The target was the chaperone modulatory protein CbpM from Amorphus.

Target sequence: MSYTEDQVVATVETLSVERLRRWVAEGWIIPATGEAVLTFTEIDVARVRLVCHLTDELDVGEEAVPVILSLLDQVHGLRGELKRLAGAIERQPETVRDAIRRELEPDRTG

Starting nanobody (numbered sequentially along the chain, not by an antibody scheme): QVQLVETGGGLVQPGGSLRLSCTASGFTVGFNIMTWYRQAPGKQRELVAVIASGDGRTNYTDSVRGRFTISRDNTKNMVYLQMNSLKPEDTAVYYCNVHGNLSWGQGTQVTVSS

Structure prediction before any mutation:
């Protein structure tokens, strides 16, 4: 599902068009665009809701918002990479998978 | 350790082109938001271009839109900035970074003069 700018503002209760446009200009929200019209995915809307929550309800200072968003992006990126690696391991023979699993077990102190 | 090394700068005439490269280590560029910034003498560092993690959506500051293109090569863990139709006001040290990282590389000097 993709959303227009007006649809995002209508969906997120405390959001204004000015706030959304400012966040796009600052690189906090990176909409899907190939044409002249900005479109937003469900994930983008969730990100917008998060920024609203951080600023309006948790009173997080604006200079901290991009740091929090960066940490989230890094977590998502790392989880995706781990998922890809797990898939590659799953395609290996059982003996190889067992050996890798054994190496990854926290069976030692420390 | 996160490390970013910028290369490709140089002296170029107005209207010319340069391609900047950023070699990243210590993290995977494809799963992070990567940025290019620039700093002209006596000015603060400013955002030039950004490329999103995953699907690679991009955005640019207005003064370079249509002239600059950010891209990445995930197999080489590199980020690029293609700069076309260069103007004297593009003269600056260019830095790449990963979003949220507080450390900066040495940057690469771009000088546009007649």
């Amino acid at each position: 599902m993709s959303y227009t700018e007006d649809q995002v503002v209508a969906t997120v209760e405390t959001l204004s068009v000015e706030r959304l446009r400012r966040w796009v200009a600052e690189g906090w929200i990176i909409p899907a665009t190939g044409e002249a019209v900005l479109t937003f995915t469900e994930i983008d809307v969730a990100r917008v809701r998060l920024v609203c929550h951080l600023t309006d309800e948790l009173d997080v200072g604006e200079e901290a918002v991009p740091v929090i968003l960066s940490l989230l992006d890094q977590v998502h990126g790392l989880r995706g990479e781990l998922k890809r690696l797990a898939g590659a391991i799953e395609r290996q023979p059982e003996t190889v998978r067992d050996a890798i699993r054994r190496e990854l077990e926290p069976d030692r102190t420390g | 350790q996160v490390q970013l090394v910028e290369t490709g700068g140089g002296l170029v005439q107005p209207g010319g082109s340069l391609r900047l490269s950023c070699t990243a280590s210590g993290f995977t560029v494809g799963f992070n938001i990567m940025t290019w910034y620039r700093q002209a003498p006596g000015k603060q560092r400013e955002l030039v271009a950004v490329i999103a993690s995953g699907d690679g959506r991009t955005n640019y500051t207005d003064s370079v839109r249509g002239r600059f293109t950010i891209s990445r090569d995930n197999t080489k863990n590199m980020v690029y900035l293609q700069m076309n139709s260069l103007k004297p006001e593009d003269t600056a040290v260019y830095y790449c970074n990963v979003h949220g990282n507080l450390s900066w590389g040495q940057g690469t000097q771009v000088t546009v003069s007649s």

All structures and binding outcomes here were computed predictions, not measurements.

The first mutant, p.Phe31Tyr + p.Arg57Trp, ranked worse than the starting nanobody. In CDR1, Phe31 had rested against the target's Gly77, Glu81 and Arg84. In CDR2, Arg57 had lain along the target loop from Ile30 to Ala32, hydrogen bonding to the Ile30 backbone and forming a salt bridge with the target's Asp44. Tryptophan cannot supply that charge, which may have mattered, but the mutant had no reliable binding pose and neither mutation was tested alone.

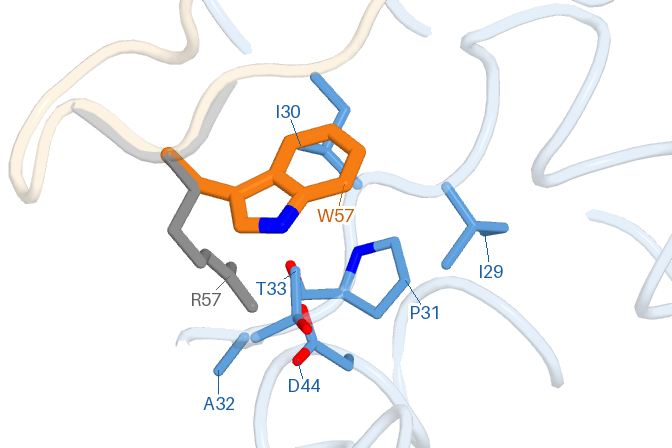
The p.Arg57Trp site, overlaid on the earlier pose near target Ile30 and Asp44, with the old side chain gray, the new one orange and target residues blue. Each close-up shows one of several predicted models, with close polar atoms joined by dashes; a bond that most other predictions lack is treated as absent in the text.

With p.Arg57Gly + p.Thr58Val, predicted affinity decreased relative to the start. The binder's Thr58 had only grazed target Ile30, so the more obvious loss was the arginine side chain, with its loop packing and charge pairing. Glycine could also have loosened CDR2. Both ideas remained inferences, because the complex could not be modelled with confidence.

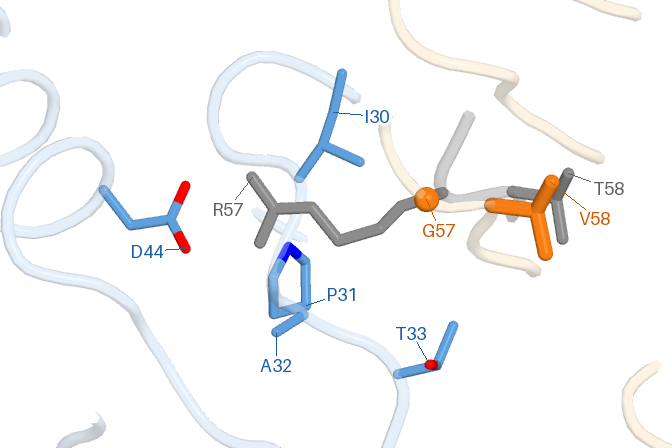
The p.Arg57Gly + p.Thr58Val sites beside target Ile30 to Thr33 and Asp44.

Next, p.Arg57Lys + p.Gly100Arg was predicted to bind worse, leaving the starting nanobody as the current lead. Lysine kept the positive charge but lacked arginine's flat guanidinium group, which can donate hydrogen bonds in several directions. In CDR3, a long charged residue replaced a glycine that had just brushed the target's Ser70. No dependable pose emerged to show which change was responsible.

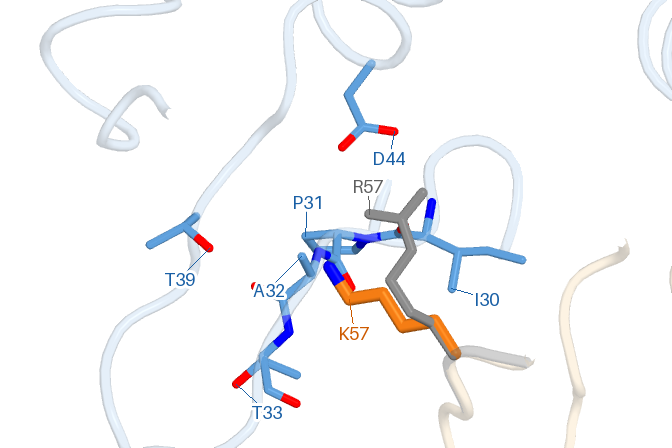
The p.Arg57Lys site, overlaid on the earlier pose, with target Ile30 to Thr33, Thr39 and Asp44.

The single mutation p.Ile33Ser increased predicted affinity and gave a new current lead. The binder's Ile33 had sat against target Ile30 and Asp73, whereas serine hardly reached either. The gains appeared next door: the binder's Phe31 picked up contact with target Gln74, and its Asn32 formed hydrogen bonds to target Ser70 and Gln74. Removing a branched hydrophobic group beside an aspartate may have let CDR1 settle more comfortably on the target helix.

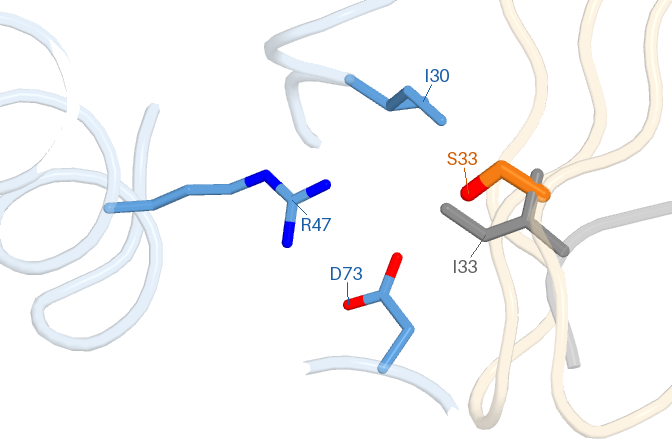
The p.Ile33Ser site with target Ile30, Arg47 and Asp73.

Built on that lead, p.Ala52Arg + p.Thr58Phe + p.Gly100Phe ranked worse. The binder's Ala52 had contacted target Ile30, its Thr58 had skimmed the same loop, and its Gly100 had lightly met target Pro66 and Val67. Every replacement was much larger, so crowding was plausible, although the uncertain pose left the cause open.

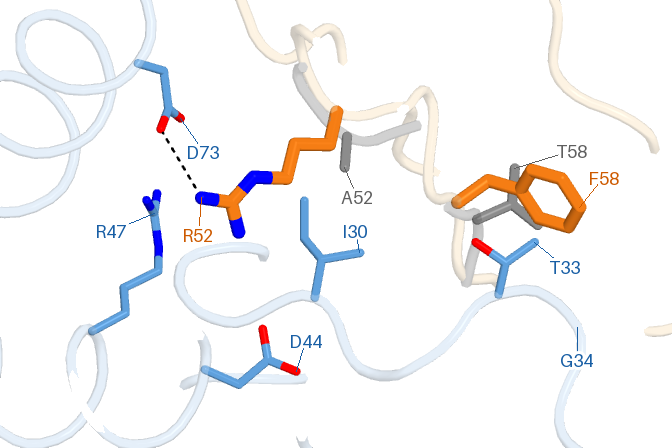
The p.Ala52Arg + p.Thr58Phe sites among target Ile30, Thr33, Asp44, Arg47 and Asp73.

With p.His99Gln, the modelled interface improved, and the mutation was carried forward. His99 in CDR3 had leaned on the target's Gly27 and used its own backbone to hydrogen bond with target Ser70. Glutamine preserved that backbone bond, added hydrogen bonds to the target's Gly27 backbone and Arg47, and contacted its Pro66. A flexible amide that both donates and accepts hydrogen bonds probably reached these partners more easily than the ring had.

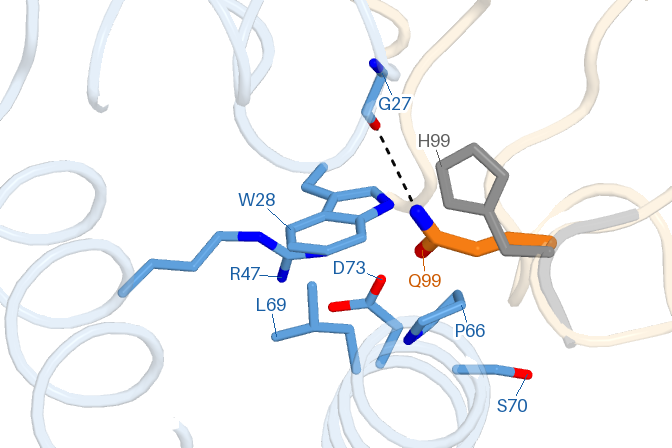
The p.His99Gln site with target Gly27, Arg47, Pro66 and Ser70.

The mutant p.Asn32Gly + p.Ser53Ala was predicted to bind better and became the current lead. The contacts did not explain this. Gly32 gave up the hydrogen bonds to target Ser70 and Gln74 and made no lasting contact, while Ala53 sat against target Asp73 just as serine had. A change in loop geometry was possible, but neither mutation could be credited separately.

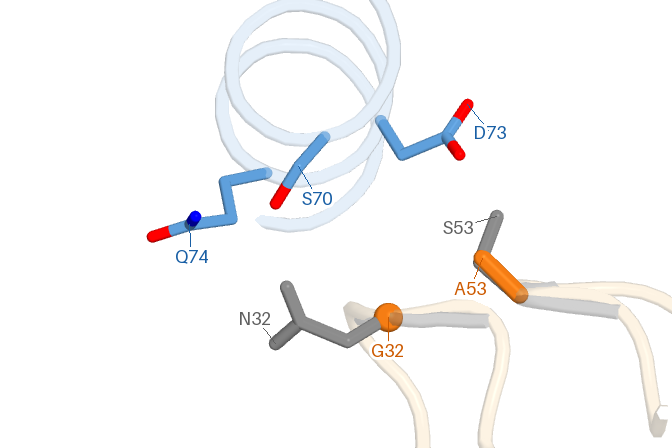
The p.Asn32Gly + p.Ser53Ala sites with target Ser70, Asp73 and Gln74.

Introducing p.Phe31Asn + p.Gly32Pro decreased predicted affinity sharply. The binder's Phe31 had covered a stretch of target helix comprising Gln74, Gly77, Leu78 and Glu81, where the glycine presumably left room for a flat ring. Asn31 held no persistent contact there, and Pro32 only grazed target Gln74. The pair seemed to have surrendered a broad packing surface for almost nothing.

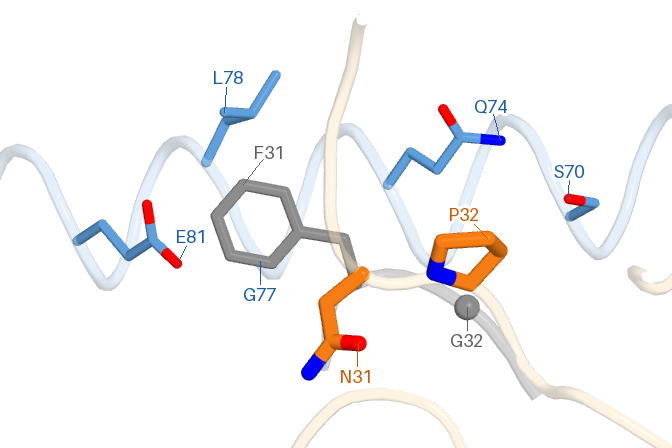
The p.Phe31Asn + p.Gly32Pro sites facing target Gln74, Gly77, Leu78 and Glu81.

The combination p.Phe31His + p.Ala53Ile ranked far worse than the current lead. His31 looked reasonable locally, retaining contact with target Gln74, Gly77 and Leu78 and hydrogen bonding to Glu81. Ile53, despite its size, only skimmed target Asp73 and Gly77. Farther away, the binder's Gln99 lost its bond to target Arg47 and its contact with Pro66. A bulky residue at position 53 might have shifted the nanobody, though histidine could not be cleared of blame.

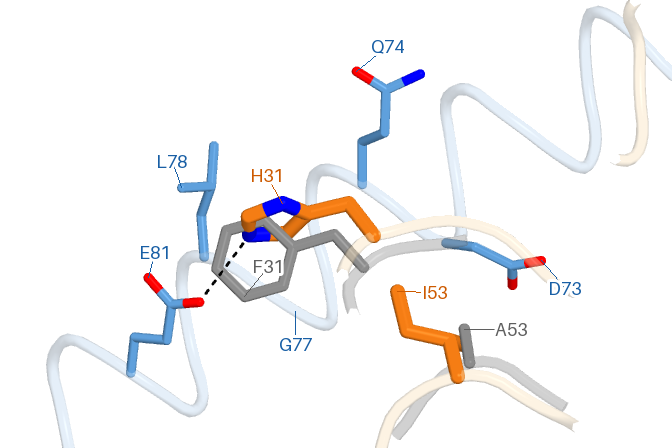
The p.Phe31His + p.Ala53Ile sites with target Asp73, Gln74, Gly77, Leu78 and Glu81.

On its own, p.Ala52Trp was predicted to bind worse. Tryptophan kept alanine's contact with target Ile30 and extended to Ile43 and Arg47, while the binder's Ser33 gained a hydrogen bond to target Asp73. The added contacts therefore did not account for the result. Fitting such a large ring may have carried a cost in strain or in burial of polar groups.

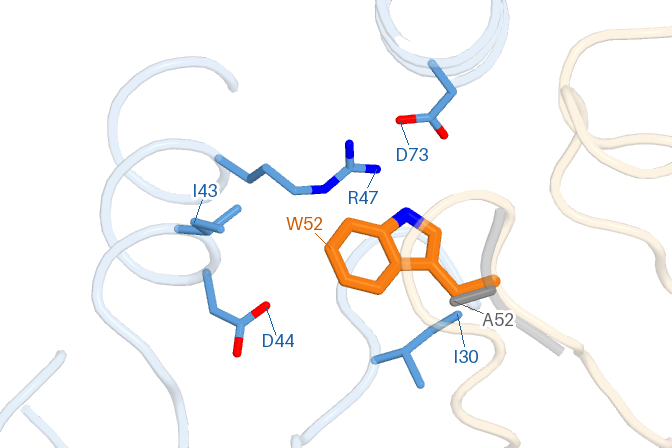
The p.Ala52Trp site with target Ile30, Ile43, Arg47 and Asp73.

After p.Ser33Glu + p.Ala53Gly + p.Gly100Thr, the modelled interface deteriorated badly. Glu33 rested on target Ile30 and Thr100 reached target Val67 and Leu71, but Gly53 lost the contact with target Asp73. The binder's Ala52 also came away from Ile30, and its Gln99 lost the hydrogen bonds to target Gly27 and Arg47. Placing a carboxylate near Asp73 could have caused repulsion, although this mutant did not isolate that effect.

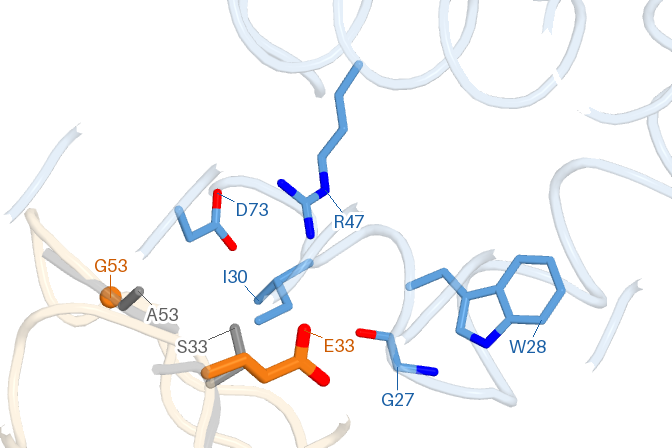
The p.Ser33Glu + p.Ala53Gly sites with target Gly27, Ile30, Arg47 and Asp73.

For p.Val50Leu + p.Arg57Asn + p.Gly100Pro, predicted affinity decreased steeply. The binder's Val50 and Arg57 had both pressed against target Ile30. Leucine added bulk there, asparagine was too short and neutral to reproduce the salt bridge to target Asp44, and proline constrained the CDR3 backbone beside Gln99. Any of these could have contributed, and no trustworthy pose was available to distinguish them.

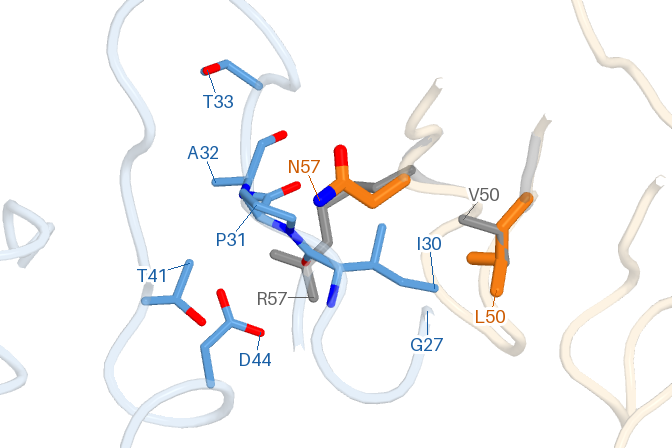
The p.Val50Leu + p.Arg57Asn sites, overlaid on the earlier pose, with target Gly27, Ile30 to Thr33 and Asp44.

Tested alone, p.Gly32Pro ranked about level with the current lead and was not kept. Proline made a contact with target Gln74 that glycine had lacked, while the binder's Gln99 lost contact with target Pro66. Since proline was tolerated, the earlier drop with p.Phe31Asn + p.Gly32Pro pointed to the replacement of phenylalanine in that setting.

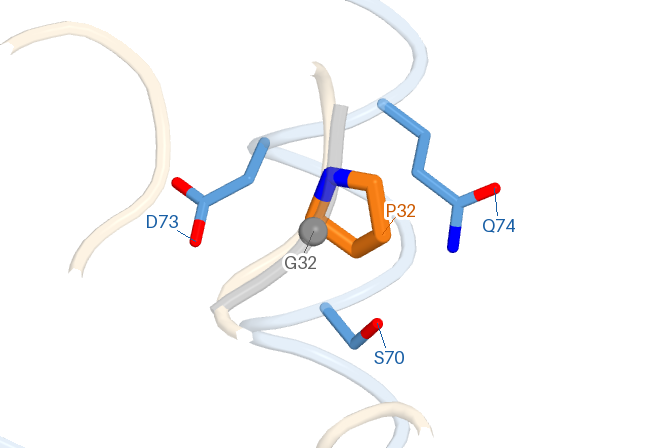
The p.Gly32Pro site with target Ser70, Asp73 and Gln74.

The mutation p.Leu102Ser left predicted affinity essentially unchanged, so the current lead stayed. Neither side chain at this CDR3 position engaged the target consistently, which fitted the neutral result. A contact between framework Leu47 and the target's Glu26 disappeared without an evident net cost.

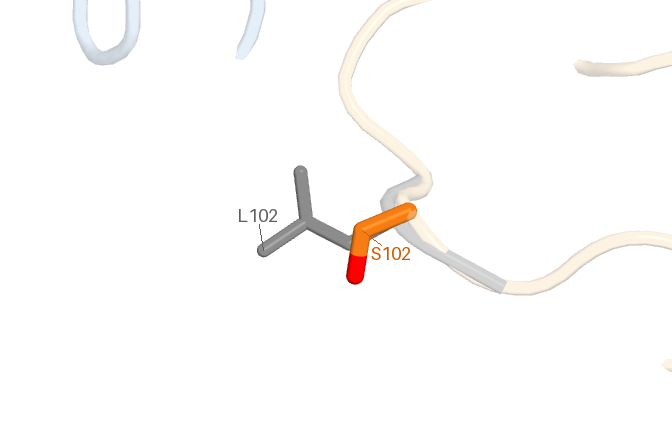
The p.Leu102Ser site, with no target residue near enough to be drawn.

The mutant p.Thr28Asn + p.Phe31Asn + p.Gly32Pro ranked better and took over as the current lead. The binder's Thr28 had made no stable contact, but Asn28 hydrogen bonded to target Glu81. Asn31 also bonded to Glu81 and lay against target Gln74 and Gly77, giving up phenylalanine's contact with Leu78. Pro32 met target Gln74, while the binder's Gln99 lost its interactions with target Arg47 and Pro66.

The same mutations at positions 31 and 32 had ranked far worse on the same lead, so p.Thr28Asn made the difference in this background. Its amide may have held CDR1 where Asn31 could also donate a hydrogen bond to the carboxylate. Whether it would have helped alongside Phe31 was not tested.

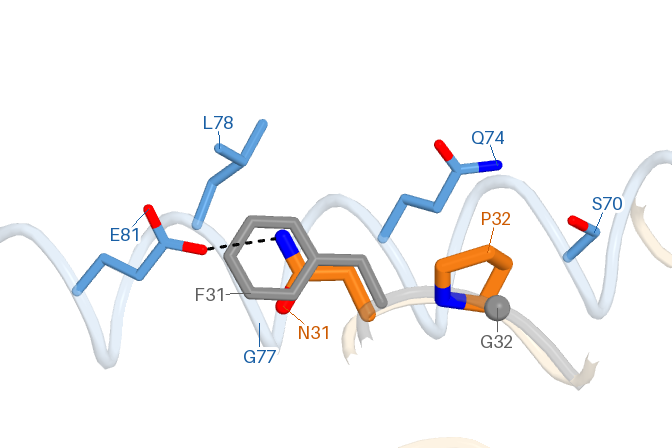
The p.Phe31Asn + p.Gly32Pro sites in this mutant, with target Ser70, Gln74, Gly77, Leu78 and Glu81.

With p.Ala52Tyr, the nanobody was predicted to bind far worse. Alanine had fitted against target Ile30, whereas the tyrosine mutant could not be placed reliably. Together with the tryptophan result, this suggested that binder position 52 had little room for an aromatic ring.

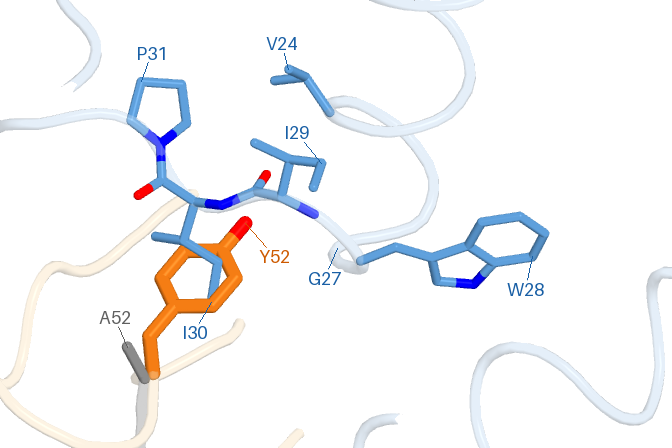
The p.Ala52Tyr site, overlaid on the earlier pose, with target Val24 and Gly27 to Pro31.

The mutant p.Asn31Gln + p.Ile51Val + p.Gly100Pro ranked far below the current lead. Glutamine lengthened the side chain that had bonded to target Glu81. The binder's Ile51 had made only glancing contact with target Ile30, as had its Gly100 with target Pro66 and Val67, so those changes might have acted through loop shape. Without a credible pose, the cause stayed unresolved.

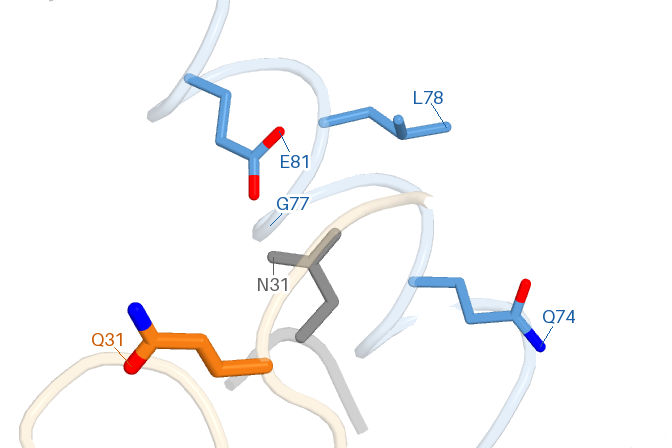
The p.Asn31Gln site with target Gln74, Gly77, Leu78 and Glu81.

The best design overall carried p.Thr28Asn + p.Phe31Asn + p.Asn32Pro + p.Ile33Ser + p.Ser53Ala + p.His99Gln. It ranked far better than the starting nanobody, and its interface was predicted with confidence.

Final sequence: QVQLVETGGGLVQPGGSLRLSCTASGFNVGNPSMTWYRQAPGKQRELVAVIAAGDGRTNYTDSVRGRFTISRDNTKNMVYLQMNSLKPEDTAVYYCNVQGNLSWGQGTQVTVSS

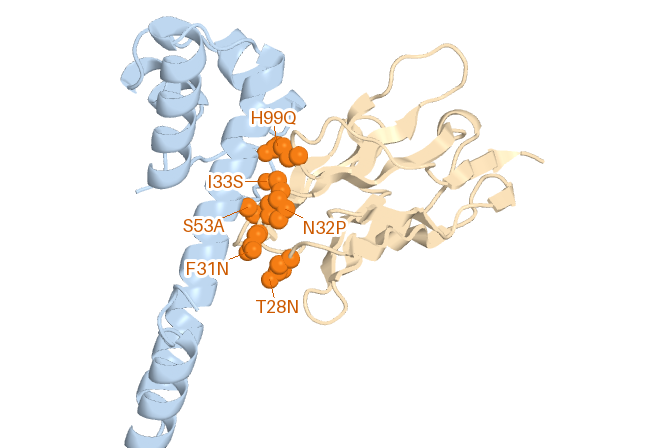
The whole final complex, with the target pale blue, the binder pale orange and side chains that differ from the start as orange spheres.

Against this target, the predictions favored a CDR2 that met the target's Ile30 with compact hydrophobic residues, Val50 and Ala52, and placed a small Ala53 against target Asp73. Binder Arg57 supplied loop packing, a bond to the target backbone and the salt bridge to Asp44. Every mutant that replaced it ranked worse, although each carried other mutations too. In CDR3, glutamine was preferred to histidine at position 99, where it bonded to the target's Gly27 backbone and, through its own backbone, to Ser70.

In CDR1, the predictions favored a small serine at position 33 and tolerated proline at 32. The target helix around Gly77 and Glu81 could be covered by Phe31 or, in the better-ranked arrangement, engaged by Asn28 and Asn31 together alongside Pro32. The clearest things to avoid were aromatic bulk at binder position 52 and Asn31 without Asn28. Replacing Gly100 or putting an acidic residue at position 33 also looked unfavorable, but that evidence came only from combined mutations.